The target was the minor capsid protein from Eubacteriales.

Target sequence: MSTRIKVDMKPVDTILTRLGVDKNGQVQMQVTRIISNRITKYMPFRTGALSTKLKRIKSPTEIEVAAPYARYQYYGKVMVNSETGKGPAFIPGVGYRYRKGTVLKATERDLNYDLTKHPKAGPFWDRRMMASEAAQIAQDVQDYIKRRGK

Starting minibinder sequence: DKIKIRFSRMFIIYLILAGKMKNSGKKKKMKKRFASFNFEEEDDDTITKEKEIIVLEFMLEYLIEEDSKKEKEEDKEEKKSIREKLKELKK

Co-folded model of the target and the binder:
Amino acid sequence: MSTRIKVDMKPVDTILTRLGVDKNGQVQMQVTRIISNRITKYMPFRTGALSTKLKRIKSPTEIEVAAPYARYQYYGKVMVNSETGKGPAFIPGVGYRYRKGTVLKATERDLNYDLTKHPKAGPFWDRRMMASEAAQIAQDVQDYIKRRGK
Amino acid sequence: DKIKIRFSRMFIIYLILAGKMKNSGKKKKMKKRFASFNFEEEDDDTITKEKEIIVLEFMLEYLIEEDSKKEKEEDKEEKKSIREKLKELKK
Repeated sequence: MSTRIKVDMKPVDTILTRLGVDKNGQVQMQVTRIISNRITKYMPFRTGALSTKLKRIKSPTEIEVAAPYARYQYYGKVMVNSETGKGPAFIPGVGYRYRKGTVLKATERDLNYDLTKHPKAGPFWDRRMMASEAAQIAQDVQDYIKRRGK
Repeated sequence: DKIKIRFSRMFIIYLILAGKMKNSGKKKKMKKRFASFNFEEEDDDTITKEKEIIVLEFMLEYLIEEDSKKEKEEDKEEKKSIREKLKELKK
């Protein structure tokens, strides 16, 4: 006897319902909030803008960091003045800065992160956060689901 | 320029399952695999067969664990469907 099964089951939706995930996306949004909050300490803190002001939740499934050269910060590459090849100038009380309007280019050198405020700052901040904190995130999500309906 | 960190539905399920799983060995195994989810390269429209297999295998393990609580009627169809999907993905 040969049985062919053509059932196009969507077990994902059934499992989500049994796990307490509503159709309104509230658990999904909370997961994104927890992840966004936990990523912050793995990101560079120069002025705080990259990790707080320029990082935003764009949808229940997406966090976006929209900043000049954000990709180079993520991959950990040193940036230099594209015309001179020189790094930023040090300004007392301010730190290292480029002149307004300077166009930067990536080098092949690894970026050296300032660890004063964010000791865990570095490249690949989402991946490093997840590798270290997945268990805590899973627990945070369970605590949220428990508070909502039970 | 922009960096986008995206979460598939399968990742969300995986995360929730890791928190619900009662067997400490399986729970620990699931949590170790979180690093295999690459947020930047993942979105709702693209999920690898390898990641879908991982999530479906843990869904099956979750349902088997729940059957030890004698709620076998509603789980029977779900387990059958998951097993069939896994066979398709592994070919």

All structures and binding effects described here are model predictions, and experiments might show something different.

## Design 1

The variant carrying I13L, K20E, F39Y and Y62A showed a predicted loss in affinity against the starting binder, which remained the template, or best design so far. In a binder loop, Y39 kept the contact with target M130 and made hydrogen bonds to target D126 and R127. Binder A62 no longer reached target L19, and E20 exchanged target L19 and Q142 for V21. Uncovering L19 may have been costly, although the whole pose also shifted.

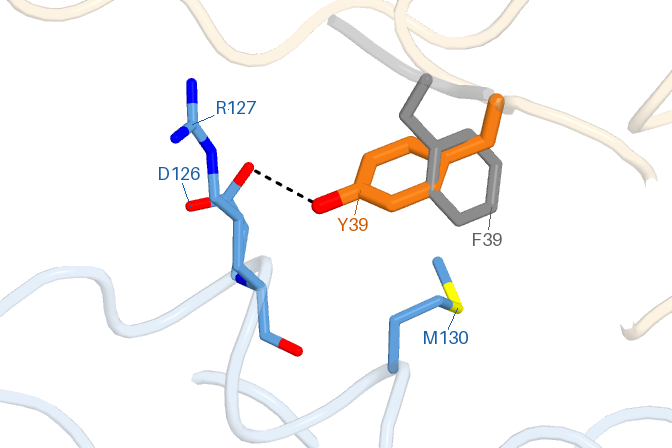
F39Y near target D126, R127 and M130, with the old binder laid onto the new pose, the old side chain gray, the new one orange and target residues blue. The close-ups each come from a single predicted structure, whose polar contacts are dashed; only those that persist from model to model count as bonds in the text.

## Design 2

For F11M, I16S and D75E, the predicted change in binding was a decrease. In the template's first helix, F11 lay against target I35 and M130, and I16 against target L19, V141 and I145. The variant could not be placed reliably, so its contacts were unknown, but a small polar serine would plausibly suit that nonpolar surface poorly.

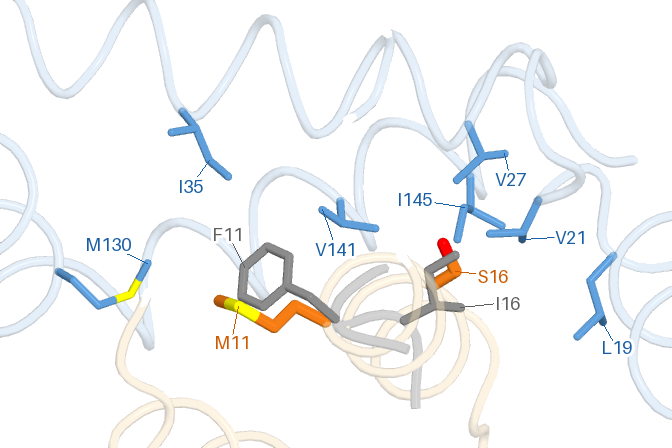
I16S and F11M with target L19, I35, M130, V141 and I145.

## Design 3

Relative to the template, L17Y, G19H and S81L gave a poorer predicted binder. In the binder's first helix, H19 gained contact with target A138, but Y17 only grazed target L19, against which leucine had rested. Binder position 81 lost target M9. The shifted pose suggested that the larger side chains did not fit the original arrangement.

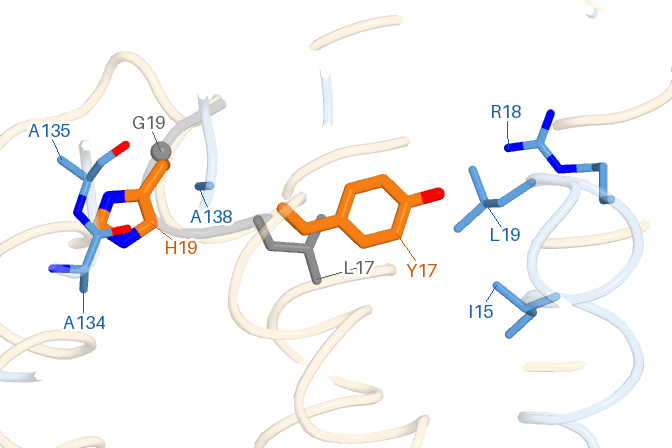
G19H and L17Y near target I15, L19 and A138, with the old binder laid onto the new pose.

## Design 4

Combining D1A, K4R, L63F and D75E brought a computed loss in affinity. At the tip of the binder's strand, D1 had hydrogen-bonded to the backbone of target A67, A70 and R71, whereas alanine sat there loosely. That loss may have outweighed a new salt bridge from binder R4 to target E62 and the packing of binder F63 against target I15.

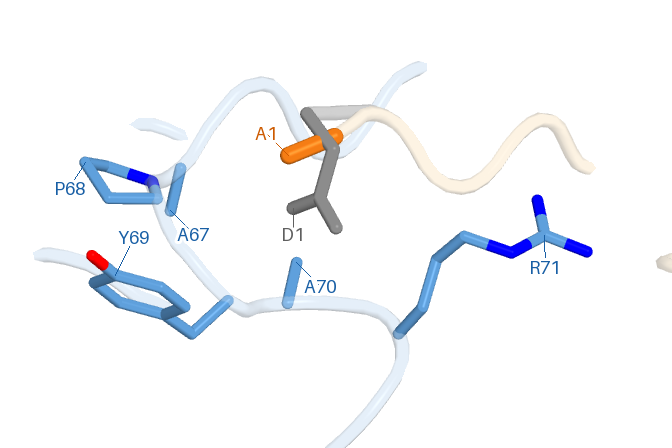
D1A beside target A67, Y69, A70 and R71.

## Design 5

With I5E, F7Y and K20E, predicted binding decreased. Binder position 5 kept its backbone pairing with target I63 but lost its side-chain packing there. The glutamate hydrogen-bonded to target W125 while bringing a negative charge close to target D126, a likely source of repulsion. Nearby, binder Y7 lost the packing that phenylalanine had made with target T32 and T61.

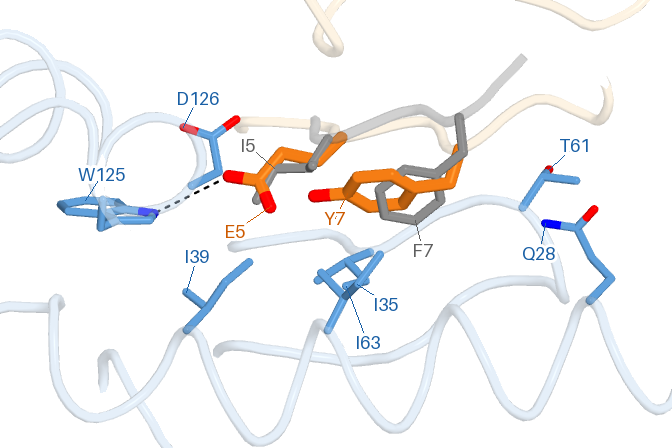
F7Y and I5E among target I35, T61, I63, W125 and D126.

## Design 6

Compared with the template, K4G, L15I, F34Y and I82H made a poorer binder in the model. Binder I15 added contact with target A138, but Y34 drew away from target A134, and the salt bridges to target R18 disappeared. Glycine may also have loosened the binder's strand, since its flexible backbone pays more to adopt a fixed shape.

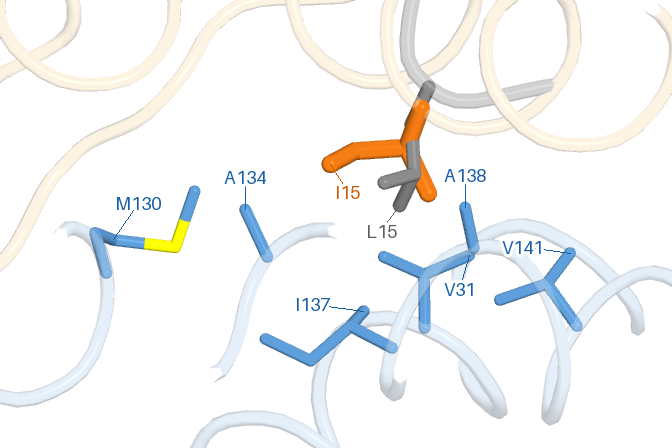
L15I near target A134, I137 and A138.

## Design 7

The variant with I5F and K31L showed a large predicted gain in affinity. On the binder's strand, isoleucine had touched target I63 and D126; phenylalanine kept both and extended to I39, Y74 and W125, apparently filling a partly aromatic pocket. In the binder's second helix, L31 settled against target A134 and A135, a nonpolar patch that lysine had hardly reached. Either substitution could have contributed, and both entered the new template.

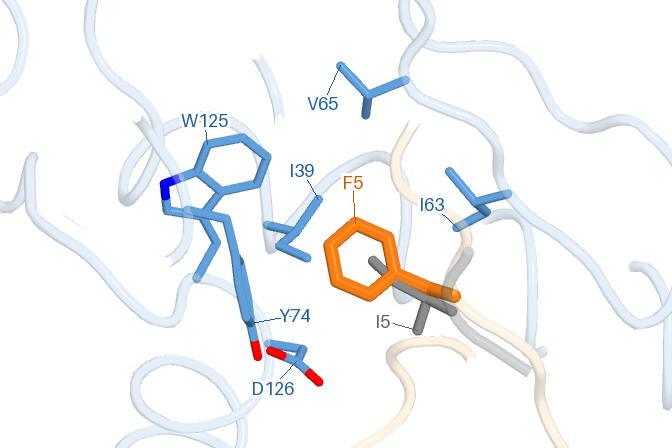
I5F among target I39, I63, Y74, W125 and D126.

## Design 8

For G19A and L31F, the computed change in binding was a large decrease. Both enlarged side chains packed against target A138, and binder A19 also met target Q142. Elsewhere, binder F5 lost target I39 and binder L15 lost target V31. Extra bulk against this target helix may have disturbed the fit of more valuable residues.

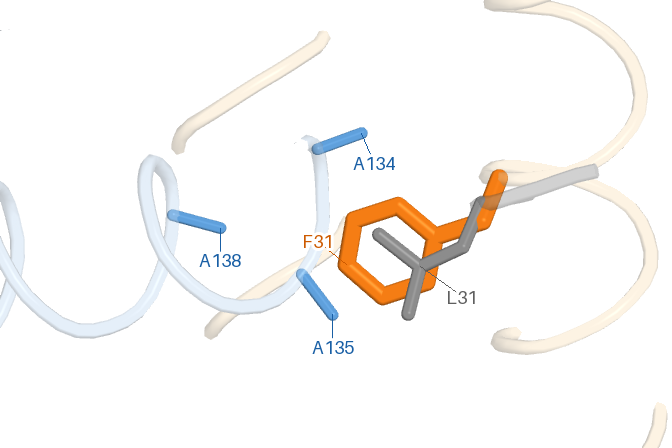
L31F against target A134, A135 and A138.

## Design 9

Relative to the template, G19F, E52V and I82P produced a far poorer predicted binder. Binder F19 spread over target A138, Q139 and Q142, while binder I16 and K20 lost interactions with Q142. In the third helix, V52 only brushed target V7, where glutamate had packed. Proline may also have disrupted the binder's fourth helix, leaving several plausible causes.

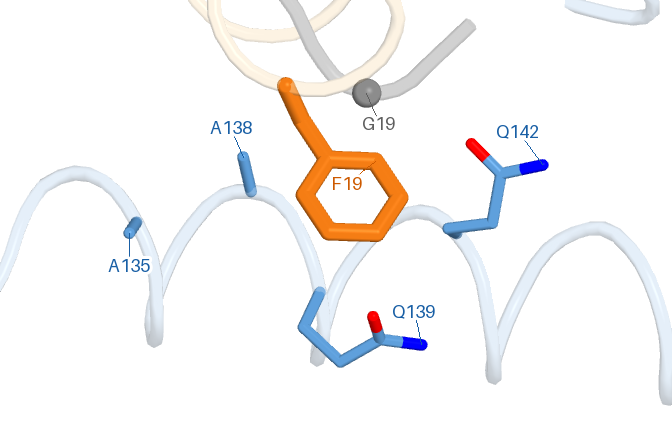
G19F beside target A138, Q139 and Q142.

## Design 10

Together, R9K, N38D and E40G led to a modelled loss in affinity. Binder K9 preserved the salt bridge to target D13. In the loop after the second helix, however, G40 gave up glutamate's interactions with target Y74 and R127. Binder D38 paired with R127 instead but lay close to the like charge of target D126, probably an inadequate exchange.

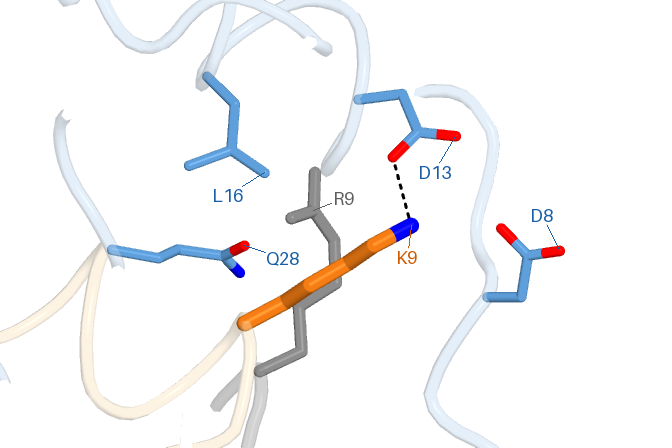
R9K near target D13 and L16.

## Design 11

With F7L, L63A and K85Q, predicted binding increased. Just beyond the binder's strand, L7 retained phenylalanine's contacts with target T32, I35, T61 and I63, so the ring seemed dispensable. In the fourth helix, position 85 traded packing with target V7 and M9 for contact with target D8, including a hydrogen bond to its backbone. Binder A63 lost target I15. No single substitution could be credited, and all three passed into the template.

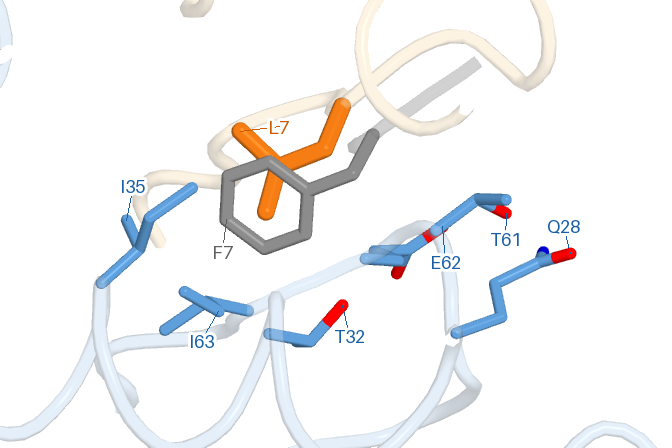
F7L among target T32, I35, T61 and I63.

## Design 12

Against that template, L7V, F34I, I47V and A63L made a better predicted binder. Restoring binder L63 recovered nonpolar contact with target I15. Binder V7 packed less widely than leucine but kept target I35 and the backbone pairing with T61, adding a backbone hydrogen bond to Q28. Binder F11 and L15 now reached target V31, perhaps because the first helix could settle closer. Binder I34 made little contact and V47 no steady contact. All four substitutions were carried forward.

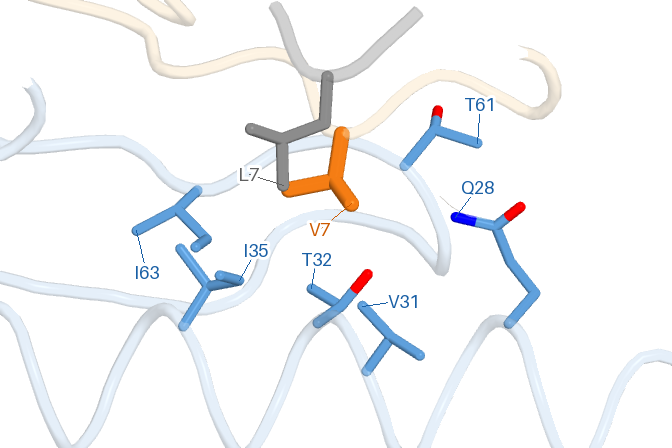
L7V near target Q28, V31, I35 and T61.

## Design 13

The variant bearing K2E, K4E, F5Y and I13V showed a predicted loss in affinity. The strand's lysines had formed salt bridges with target E64 and E62. Glutamates faced those acids with like charge, which a new bridge to target K58 probably did not offset. Binder Y5 hydrogen-bonded to target W125 but lost the packing against both it and target Y74.

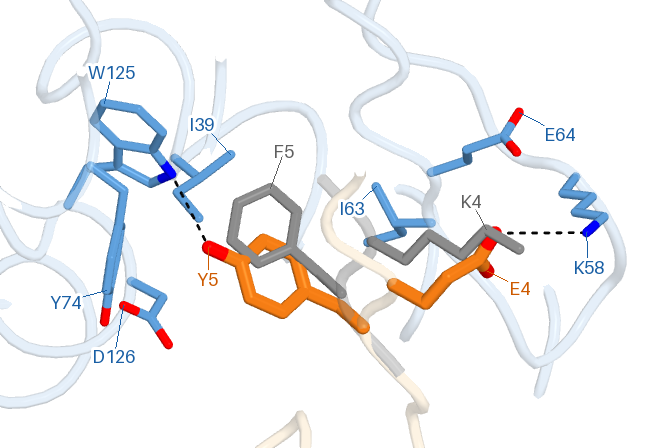
F5Y and K4E with target K58, E64, Y74 and W125.

## Design 14

For T48S and E52Y, the modelled change in binding was a large decrease. Both lay in the binder's third helix, where position 48 had little contact before or after. Binder E52 had formed a salt bridge with target R4 and rested against target V7. The bulky, neutral tyrosine did neither, making it the likelier cause.

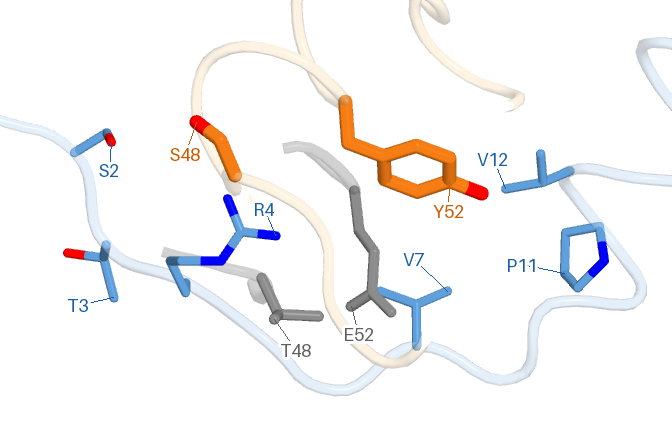
E52Y and T48S near target R4, V7 and V12.

## Design 15

Relative to the template, F39L, D75E and E78D yielded a poorer predicted binder. The binder's F39 had spanned target I35, D126 and M130, whereas leucine held only D126. Binder positions 75 and 78 both formed salt bridges with target R18 but lost contact with target I15. Charge pairing apparently did not compensate for the reduced nonpolar packing.

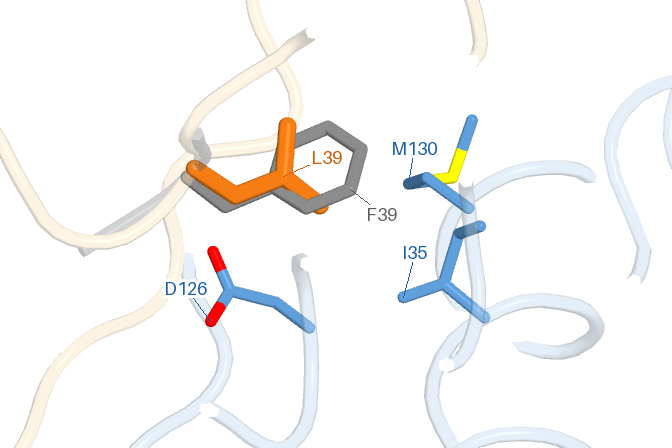
F39L with target I35, D126 and M130.

## Design 16

Pairing I3V with E52Y brought a large computed loss in affinity. Binder V3 kept the strand's backbone bond to target V65 and its contacts with Y74 and W125. This time binder Y52 packed against target I5 and V7, yet the salt bridge to target R4 was again absent. The shared result with design 14 suggested that packing could not replace that charge pair.

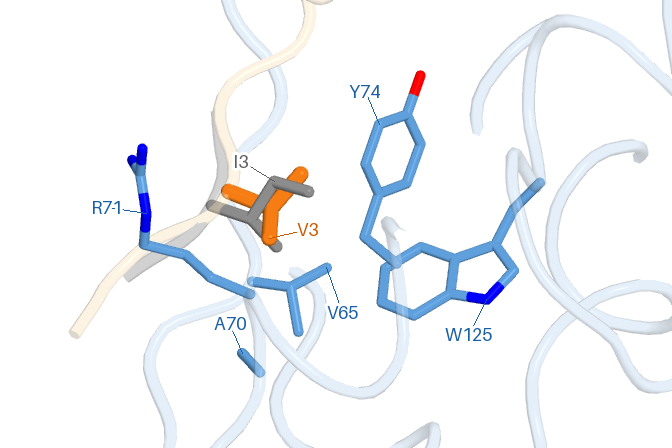
I3V near target V65, Y74 and W125.

## Design 17

With I3V and I82L, predicted binding was essentially unchanged, and the template was kept. Binder V3 exchanged side-chain contact with target V65 for A70 and R71, while L82 sat more loosely against target P11. Unless their effects cancelled, both substitutions were tolerated, which further implicated E52Y in the preceding design.

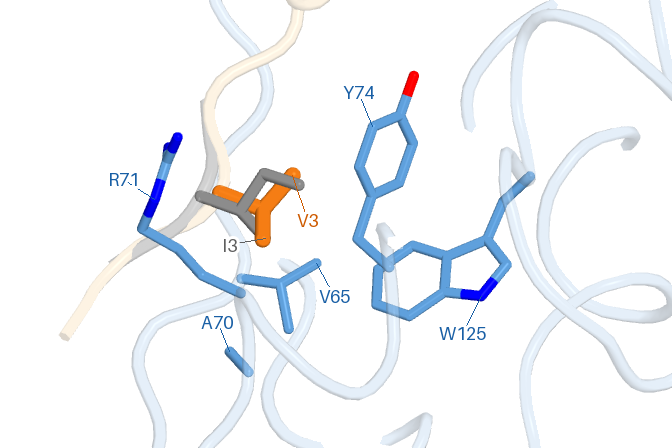
I3V beside target V65, A70 and R71.

## Design 18

Compared with the template, I3V, F39L and K51E made a far poorer predicted binder. Binder V3 sat as in design 17, and E51 gained a salt bridge to target R4. Binder L39 again failed to reach target I35 and M130, while binder F11 and L15 lost target V31. Weaker nonpolar packing was a plausible cause, though the contacts did not clearly explain why the loss exceeded that of design 15.

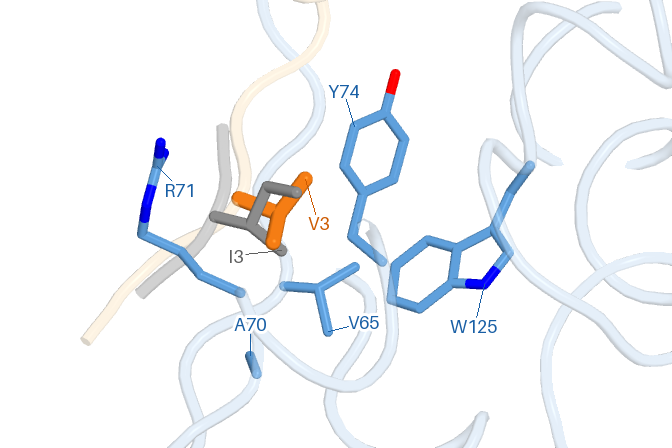
I3V among target V65, A70, R71, Y74 and W125.

## What the predictions favored

Design 12 was the best overall, with a confidently modelled interface and far better predicted binding than the start. Its net substitutions were I5F, F7V, K31L, F34I, I47V and K85Q.

Final sequence: DKIKFRVSRMFIIYLILAGKMKNSGKKKKMLKRIASFNFEEEDDDTVTKEKEIIVLEFMLEYLIEEDSKKEKEEDKEEKKSIREQLKELKK

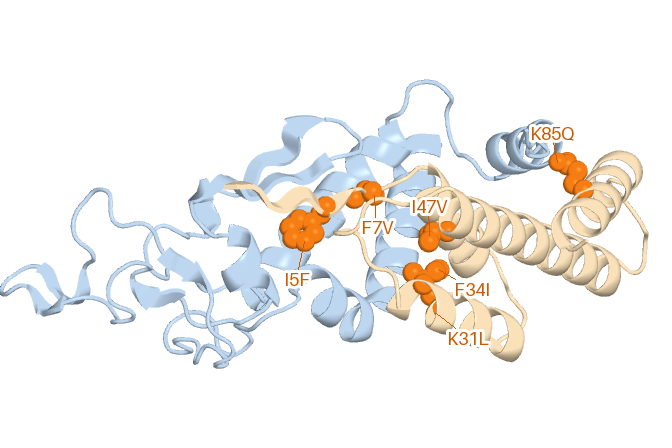
The final complex, with the target pale blue, the binder pale orange and side chains that differ from the start as orange spheres.

The predictions favored a binder strand paired with the target backbone from T61 to A67. Along it, the best design had D1 for hydrogen bonding, lysines at 2 and 4 opposite target E64 and E62, a branched nonpolar residue at 3, and phenylalanine at 5 against target Y74 and W125. A compact aliphatic side chain sufficed at 7.

Binder F11, L15, I16 and F39 covered the target's nonpolar helical surface, with binder L31 against target A135, Y62 against target L19 and L63 against target I15. Around them, the favored polar partners were binder R9 for target D13, E40 for target R127, E52 for target R4, D75 for target R18 and Q85 for the backbone of target D8.

Because substitutions came in groups, individual preferences remained inferences. The predictions most consistently disfavored enlarging binder G19, replacing F39 or putting tyrosine at 52, and they also argued against adding acids beside target E62, E64 or D126. New contacts at the edge were seldom favored when they came at the expense of established nonpolar packing or a charge pair.